# Mutating a nanobody against an SH3 domain-containing protein

The target was an SH3 domain-containing protein from Planomonospora: MIFKRLAGTFTAAAIASGGFVALGTAATPAHAETVCAYKVRNVPSGNYLNVRRKPKKTSKVVDQIDPRYAVLGQCKLATANWRAVQGHKTITTGYVHKRYLKKVLKITR

The starting nanobody binder, numbered sequentially along its chain, was: QLQLVESGGGLVQAGGSMRLSCAASRNIAGYTVGWHRQAPGKQRELVAKIYDGFIHYADSVKGRFTISRDNTKNTVYLQMNSLKVEDTAVYYCAAYTLNTGELYWGQGTQVTVSS

Predicted starting complex, target first:
């Protein structure tokens, strides 16, 4: 979903709550996390790309993406049309529609 | 448990520079590491984050702050130049993952910019 750039930062209770599910388990050594980098497409200049809590367009916006910068996300889709990504304004992981992203690099560590 | 310890905060005059360090208790190679800040009465906001070679800065600090990491020391730095009074905040280091949902916070370090 594309919206015009909102003035100021997205104010979200998810930011204050940490937004992520903490697993509560003892952390293992740093994982070799495979993620992909994406460029943003289909977002007009001056607008942000919304990141949704659930993989659907009616879901609450929990983060935003500045289209001028690369987006980190899962290399596999979360659903048929939705990708899990890290947004740019918070630490929240959420979902964007695949139509807004083009894979440019697989990051292997 | 991953532990994060910030250091390098303090008092600085406007226009000055300061470098913050975030030392991790173990290897952070698979983590996104970010600097966040919280000014009195305000929400915590992202300042800068780094994952591998991918870096993002908040618009308010772009061109003045530089994030970097030294994987041999498990440390992430925030070089802050041309400091302004509005940069006054507690600065927190966070480390988090995309795939496993891990999230760790440091205790914070105070940065105070005086006019």
């Amino acid at each position: 979903m594309i919206f015009k750039r909102l003035a100021g930062t997205f104010t979200a209770a998810a930011i204050a709550s940490g937004g992520f599910v903490a697993l509560g388990t003892a952390a293992t050594p740093a994982h070799a996390e495979t993620v992909c980098a994406y460029k943003v497409r289909n977002v007009p200049s001056g607008n942000y790309l919304n990141v949704r809590r659930k993989p659907k367009k009616t879901s609450k916006v929990v983060d935003q993406i500045d289209p001028r910068y690369a987006v980190l996300g899962q290399c596999k889709l979360a659903t048929a049309n939705w990708r899990a990504v890290q947004g740019h304004k918070t630490i929240t992981t959420g979902y964007v529609h695949k139509r807004y992203l083009k894979k440019v690099l697989k990051i292997t560590r | 448990q991953l532990q994060l310890v910030e250091s390098g905060g303090g008092l600085v005059q406007a226009g000055g520079s300061m470098r913050l360090s975030c030392a991790a208790s173990r290897n952070i190679a698979g983590y996104t590491v970010g600097w966040h800040r919280q000014a009195p009465g305000k929400q915590r906001e992202l300042v800068a984050k780094i994952y591998d070679g991918f870096i993002h800065y908040a618009d308010s600090v772009k061109g003045r702050f530089t994030i970097s990491r030294d994987n041999t020391k498990n440390t992430v730095y925030l070089q802050m130049n041309s400091l302004k009074v509005e940069d006054t905040a507690v600065y927190y280091c966070a480390a988090y993952t995309l795939n496993t949902g891990e999230l760790y916070w440091g205790q914070g370090t105070q940065v105070t910019v005086s006019s």

Nothing here was measured; all structures and outcomes were computational predictions.

## Round 1: N99->S

Binder N99, in CDR3, lay against target E33, hydrogen-bonded to it through the main chain, and also bonded to the backbone of target T34. Compared with the parent sequence, N99->S produced much looser predicted binding. No reliable complex emerged, but serine was probably too short to reproduce the amide's contacts.

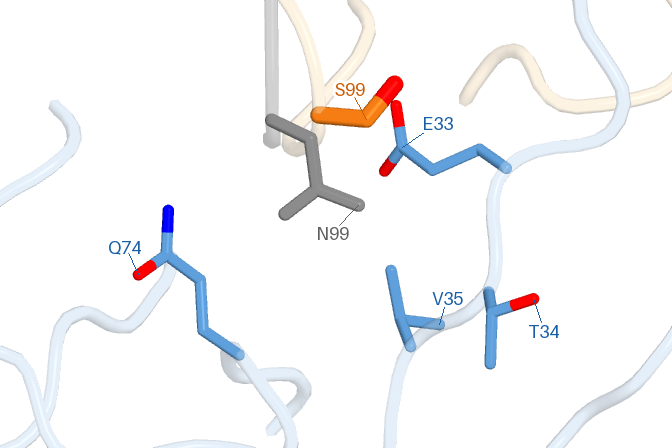
N99->S overlaid on the parent pose, with the old side chain gray, the new one orange, and target E33, T34, V35 and Q74 blue. Throughout, dashed lines are the polar contacts of just the one model drawn; the text goes by what most predictions agree on, which may be fewer bonds.

## Round 2: L98->F

Binder L98, in CDR3, nestled among target V35, G73, Q74, V85, Q86 and T93, its backbone bonded to target E33. Honestly, the L98->F mutant looked like a step backward in the prediction. Its placement was uncertain; a rigid aromatic ring may have been too bulky for this pocket.

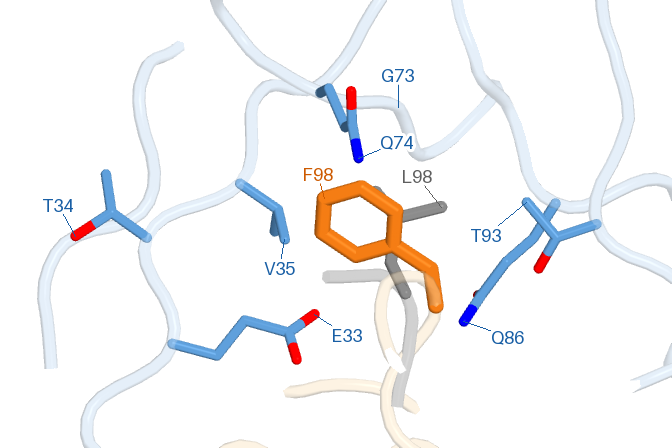
L98->F overlaid on the parent pose, among target V35, G73, Q74, Q86 and T93.

## Round 3: A29->H

A29->H changed a CDR1 residue whose backbone hydrogen-bonded to target R109. Predicted affinity for the target worsened. The mutant had no dependable binding geometry, though histidine plausibly added bulk without offering the arginine a complementary charge.

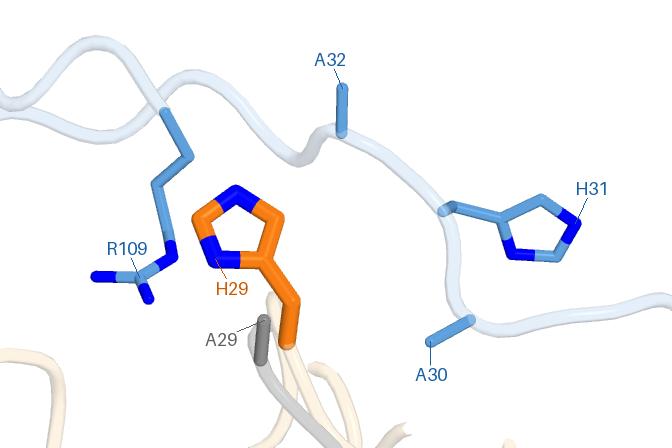
A29->H overlaid on the parent pose, near target A30, H31, A32 and R109.

## Round 4: N99->S and G101->R

In CDR3, binder N99 engaged target E33 and T34, while binder G101 had no consistent partner. Together, N99->S and G101->R produced far looser modelled binding than the parent sequence, with no trustworthy pose. Serine alone had already been very costly, so the result showed only that arginine did not rescue it.

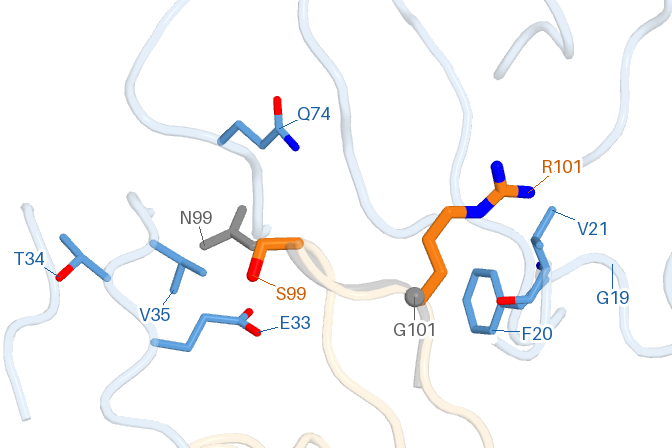
N99->S and G101->R overlaid on the parent pose, with target F20, V21, E33 and T34.

## Round 5: K49->L

Binder K49, in CDR2, donated a hydrogen bond to the backbone of target G87. The K49->L mutant looked like a large step backward in predicted binding and could not be placed reliably. Leucine's side chain has no hydrogen-bond donor, which likely left this target loop without an anchor.

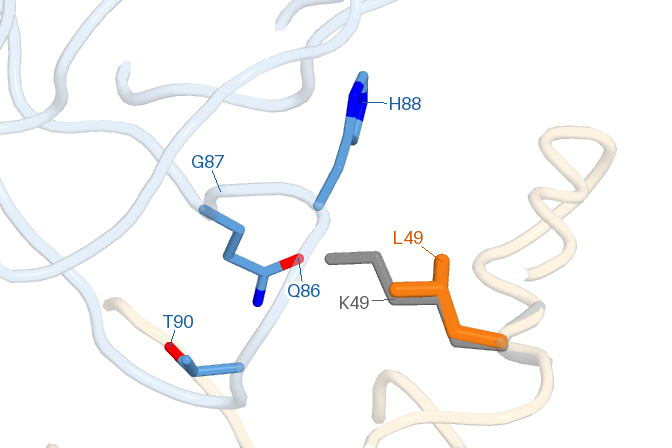
K49->L overlaid on the parent pose, beside target Q86, G87, H88 and T90.

## Round 6: H56->A

H56->A removed a CDR2 ring that rested against target Y69 and H88. Computed affinity worsened sharply. The new contacts could not be established, but a lone methyl group presumably failed to cover the two target rings as histidine had.

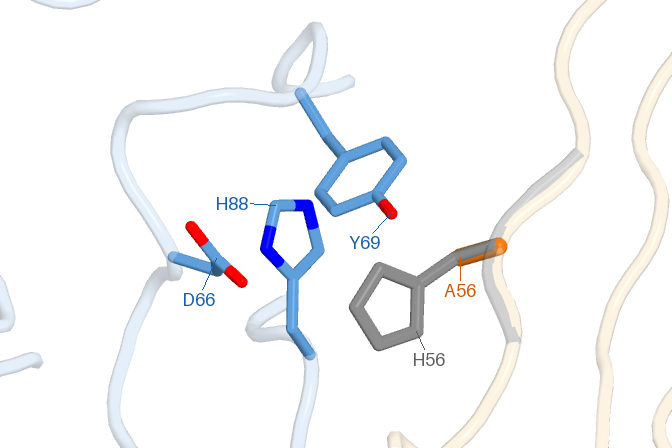
H56->A overlaid on the parent pose, near target D66, Y69 and H88.

## Round 7: N99->T

N99->T put a branched hydroxyl side chain at the CDR3 position that engaged target E33 and T34. It produced much looser predicted binding than the parent sequence and left the pose unresolved. Threonine and serine had fared alike, suggesting that a short hydroxyl could not replace asparagine's reach and bonding geometry.

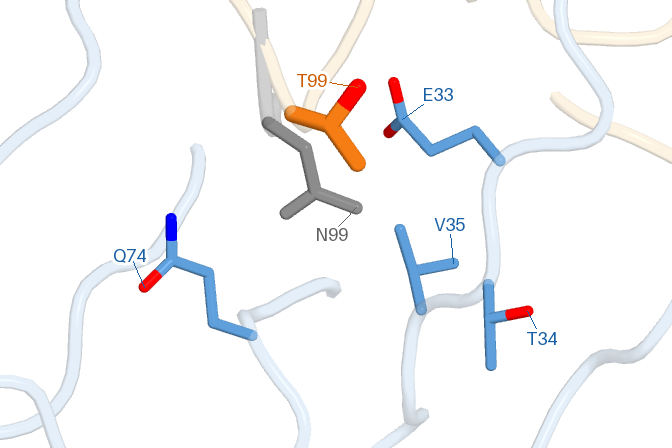
N99->T overlaid on the parent pose, with target E33, T34, V35 and Q74.

## Round 8: D52->R and H56->T

In CDR2, binder D52 touched target I107 and formed a salt bridge with R109, while binder H56 met target Y69 and H88. The mutant carrying D52->R and H56->T looked like a major predicted setback, with no convincing complex. Arginine may have repelled target R109, and threonine lacked the ring, as alanine had. Their separate costs could not be determined.

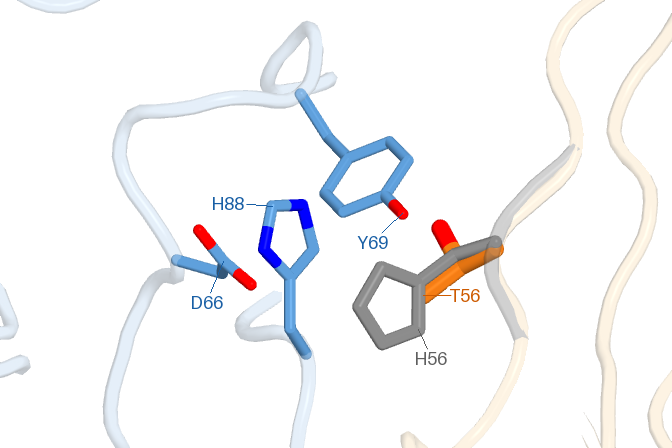
H56->T overlaid on the parent pose, beside target D66, Y69 and H88.

## Round 9: A29->D and L98->I

A29->D changed the CDR1 residue bonded through its backbone to target R109, and L98->I reshaped the CDR3 side chain among target V35, G73, Q74 and Q86. Predicted affinity improved, and both mutations entered the parent sequence.

In a shifted pose, binder D29 lay against target R109 and formed a salt bridge with it. Binder I98 gained target L72 and a main-chain hydrogen bond to Q74, but gave up V85 and T93. Elsewhere, binder T97 met target H31, and binder K62 stopped packing against target Y69. Unlike histidine, aspartate complemented the arginine's charge; unlike phenylalanine, isoleucine preserved leucine's size. Either mutation, or both, could have supplied the gain.

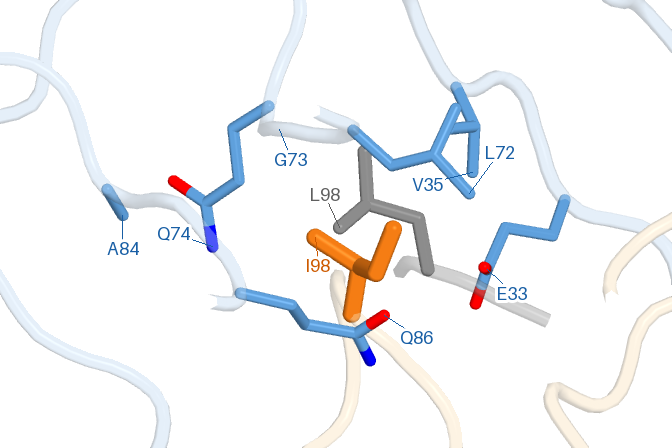
L98->I among target E33, V35, L72, G73, Q74 and Q86.

## Round 10: Y51->F

Binder Y51, in CDR2, sat on target V35, L72 and I107. Compared with the parent sequence, Y51->F produced tighter predicted binding and was carried forward.

Phenylalanine kept those partners and added target E33 and R109. As the pose adjusted, binder T97 moved from target H31 to E33, binder I98 reached target V85, and binder N99 gained a hydrogen bond to target E33. Removing the hydroxyl probably let the ring settle more comfortably on a largely nonpolar patch.

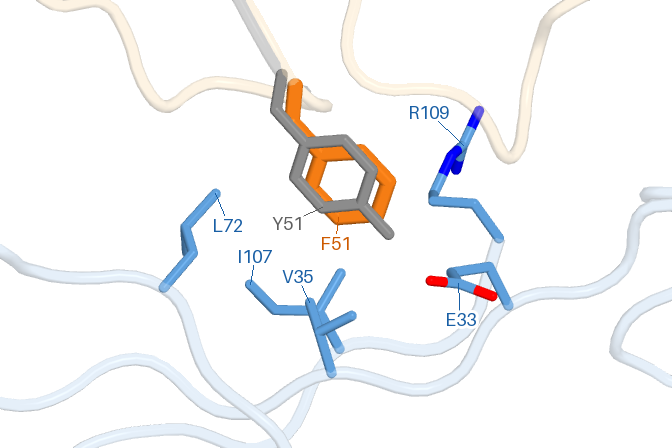
Y51->F with target E33, V35, L72, I107 and R109.

## Round 11: Y31->T

Binder Y31, in CDR1, only grazed target H31. Honestly, the Y31->T mutant looked like a large step backward in the prediction.

Threonine found no lasting partner, and the binder shifted. Target E33 lost its packing with binder F51 and T97 and its bond to the backbone of binder I98. Tyrosine's own contacts did not explain so large an effect; it may have supported the shape of the binding loops.

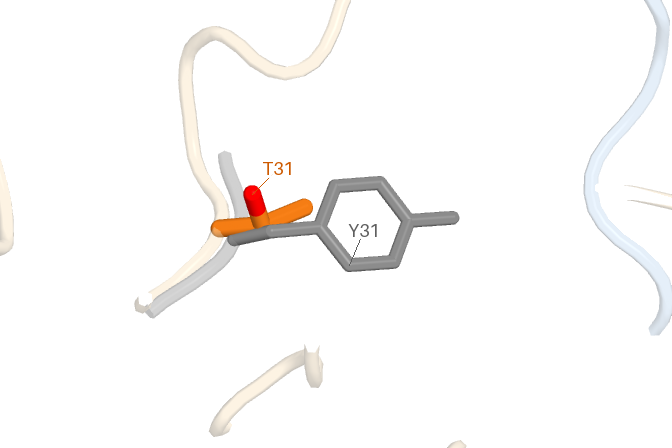
Y31->T, with the old binder overlaid on the new pose and no target residue near enough to draw.

## Round 12: N99->G

N99->G removed the CDR3 side chain that now hydrogen-bonded to both target E33 and the backbone of T34. Expected affinity worsened, so asparagine stayed.

Glycine retained only the main-chain bond to target E33, and in the altered pose binder I98 lost target V85. Along with serine and threonine, tested on an earlier parent sequence, this pointed to a need for the amide itself.

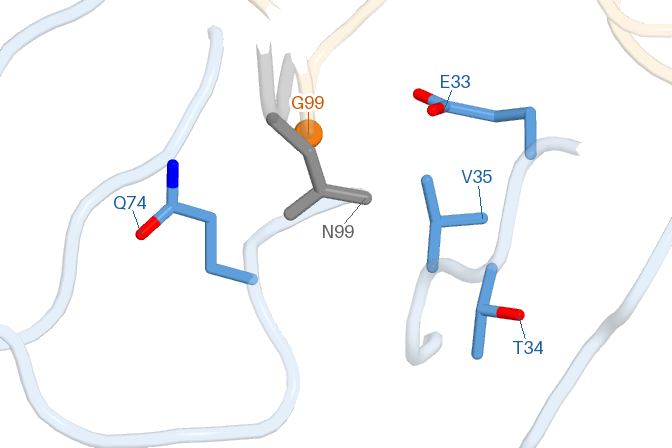
N99->G beside target E33, T34, V35 and Q74.

## Round 13: T97->N

Binder T97, in CDR3, leaned against target E33. T97->N produced much tighter modelled binding than the parent sequence and was retained.

Asparagine made a hydrogen bond to target E33, and its amide probably suited the carboxylate better than simple packing had. The pose also moved: binder T32 gained target I91, while binder L46 touched target T90 and binder K49 bonded to that residue's backbone. In exchange, binder F51, F54 and Y96 lost target E33, A70 and Q86, respectively. Some of the benefit may have come from this reseating.

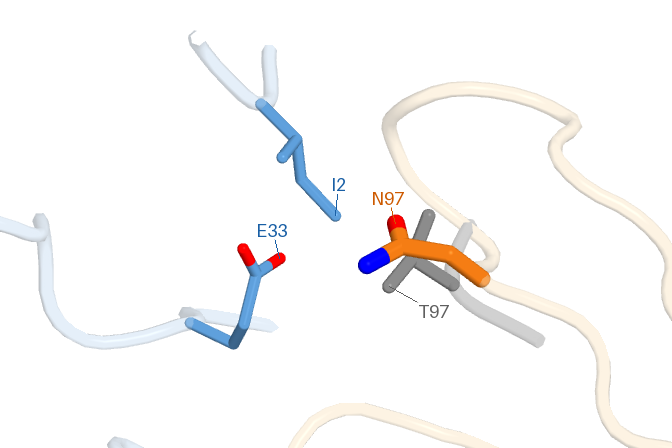
T97->N with target I2 and E33.

## Round 14: T32->S and I98->V

Binder T32, in CDR1, hydrogen-bonded to target Q86 and touched I91, while binder I98 filled the space among target V35, L72, G73, Q74 and Q86. The mutant with T32->S and I98->V looked like a severe predicted setback, and its pose was unreliable. Each side chain lost one carbon, which may have loosened close packing, but neither mutation was tested alone.

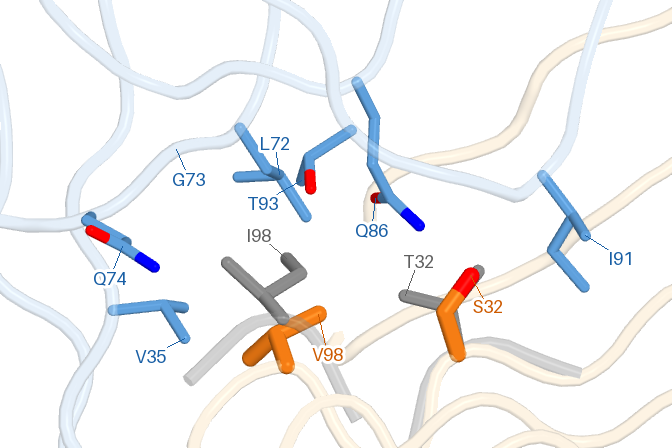
I98->V and T32->S overlaid on the parent pose, among target V35, L72, Q74, Q86 and I91.

## Round 15: K49->R

K49->R kept the positive charge at a CDR2 position now bonded to the backbones of target G87 and T90. Predicted affinity worsened greatly.

Arginine lost both bonds and lay against target L72 instead. The shifted binder gained contacts with target Y69 and A70, but its L46 traded target T90 for I91, its T32 lost target I91, and its Y96 lost target T92. Since leucine had also fared badly, the loop seemed to favor lysine's compact amino tip; charge alone was apparently insufficient.

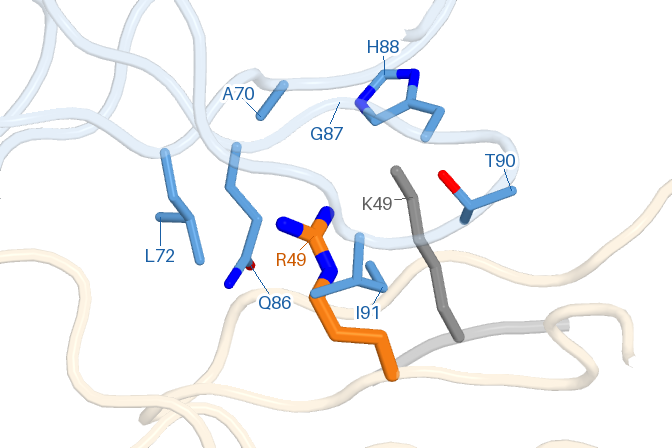
K49->R among target L72, Q86, G87, H88 and T90.

## Round 16: V33->I

Binder V33, in CDR1, made only glancing contact with target I91. V33->I produced roughly equivalent predicted binding, and the parent sequence was kept. Isoleucine likewise just brushed target I91, while binder F51 lost contact with target R109. The extra carbon apparently found little useful surface to cover.

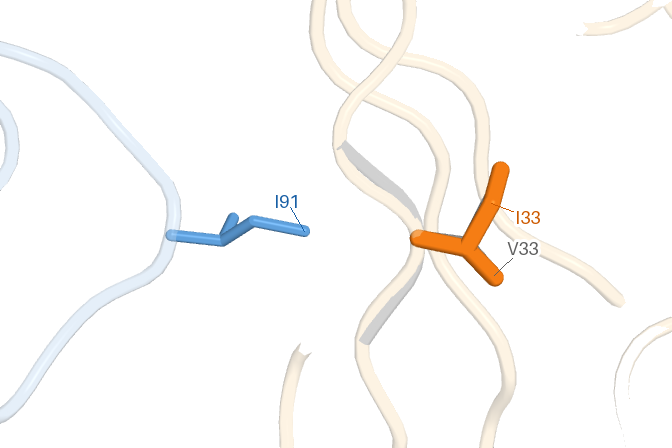
V33->I near target I91, with the old binder overlaid on the new pose.

## The design with A29->D, Y51->F, T97->N and L98->I

The best design came from round 13 and was predicted to bind far better than the starting nanobody.

Its sequence was: QLQLVESGGGLVQAGGSMRLSCAASRNIDGYTVGWHRQAPGKQRELVAKIFDGFIHYADSVKGRFTISRDNTKNTVYLQMNSLKVEDTAVYYCAAYNINTGELYWGQGTQVTVSS

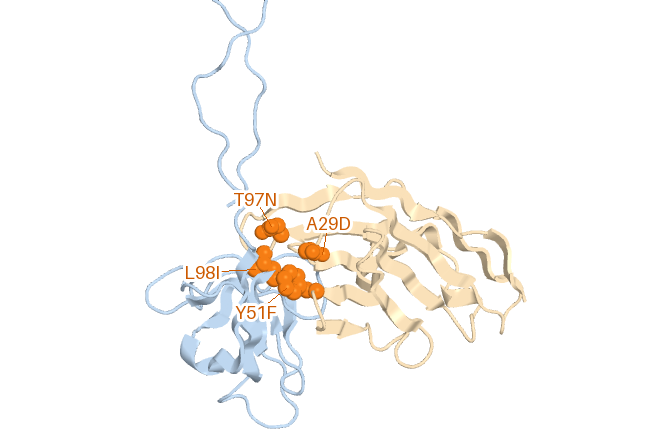
The whole final complex, with the target pale blue, the binder pale orange, and side chains that differ from the start as orange spheres.

## What this target wanted from a binder

The predictions favored closely fitted nonpolar side chains over target V35 and L72: phenylalanine at binder position 51 and a leucine-sized residue at 98, where isoleucine arrived as part of a pair. Binder F54 extended this cover to target A37, L105 and I107, and binder Y96 engaged target I91 through T93, although neither was varied.

Around that core, the predictions favored specific polar partners. Asparagines at binder 97 and 99 hydrogen-bonded to target E33, and lysine at binder 49 held the backbones of target G87 and T90. Binder T32 bonded to target Q86, and the ring of binder H56 rested on target H88. Aspartates at binder 29 and 52 formed salt bridges with target R109, though neither contribution was isolated.

The single mutations argued against serine, threonine or glycine at binder 99, leucine or arginine at 49, phenylalanine at 98, histidine at 29 and alanine at 56. The pairs D52->R with H56->T, and T32->S with I98->V, were also disfavored. Finally, the predictions favored keeping binder Y31 over threonine, even though that tyrosine scarcely met the target.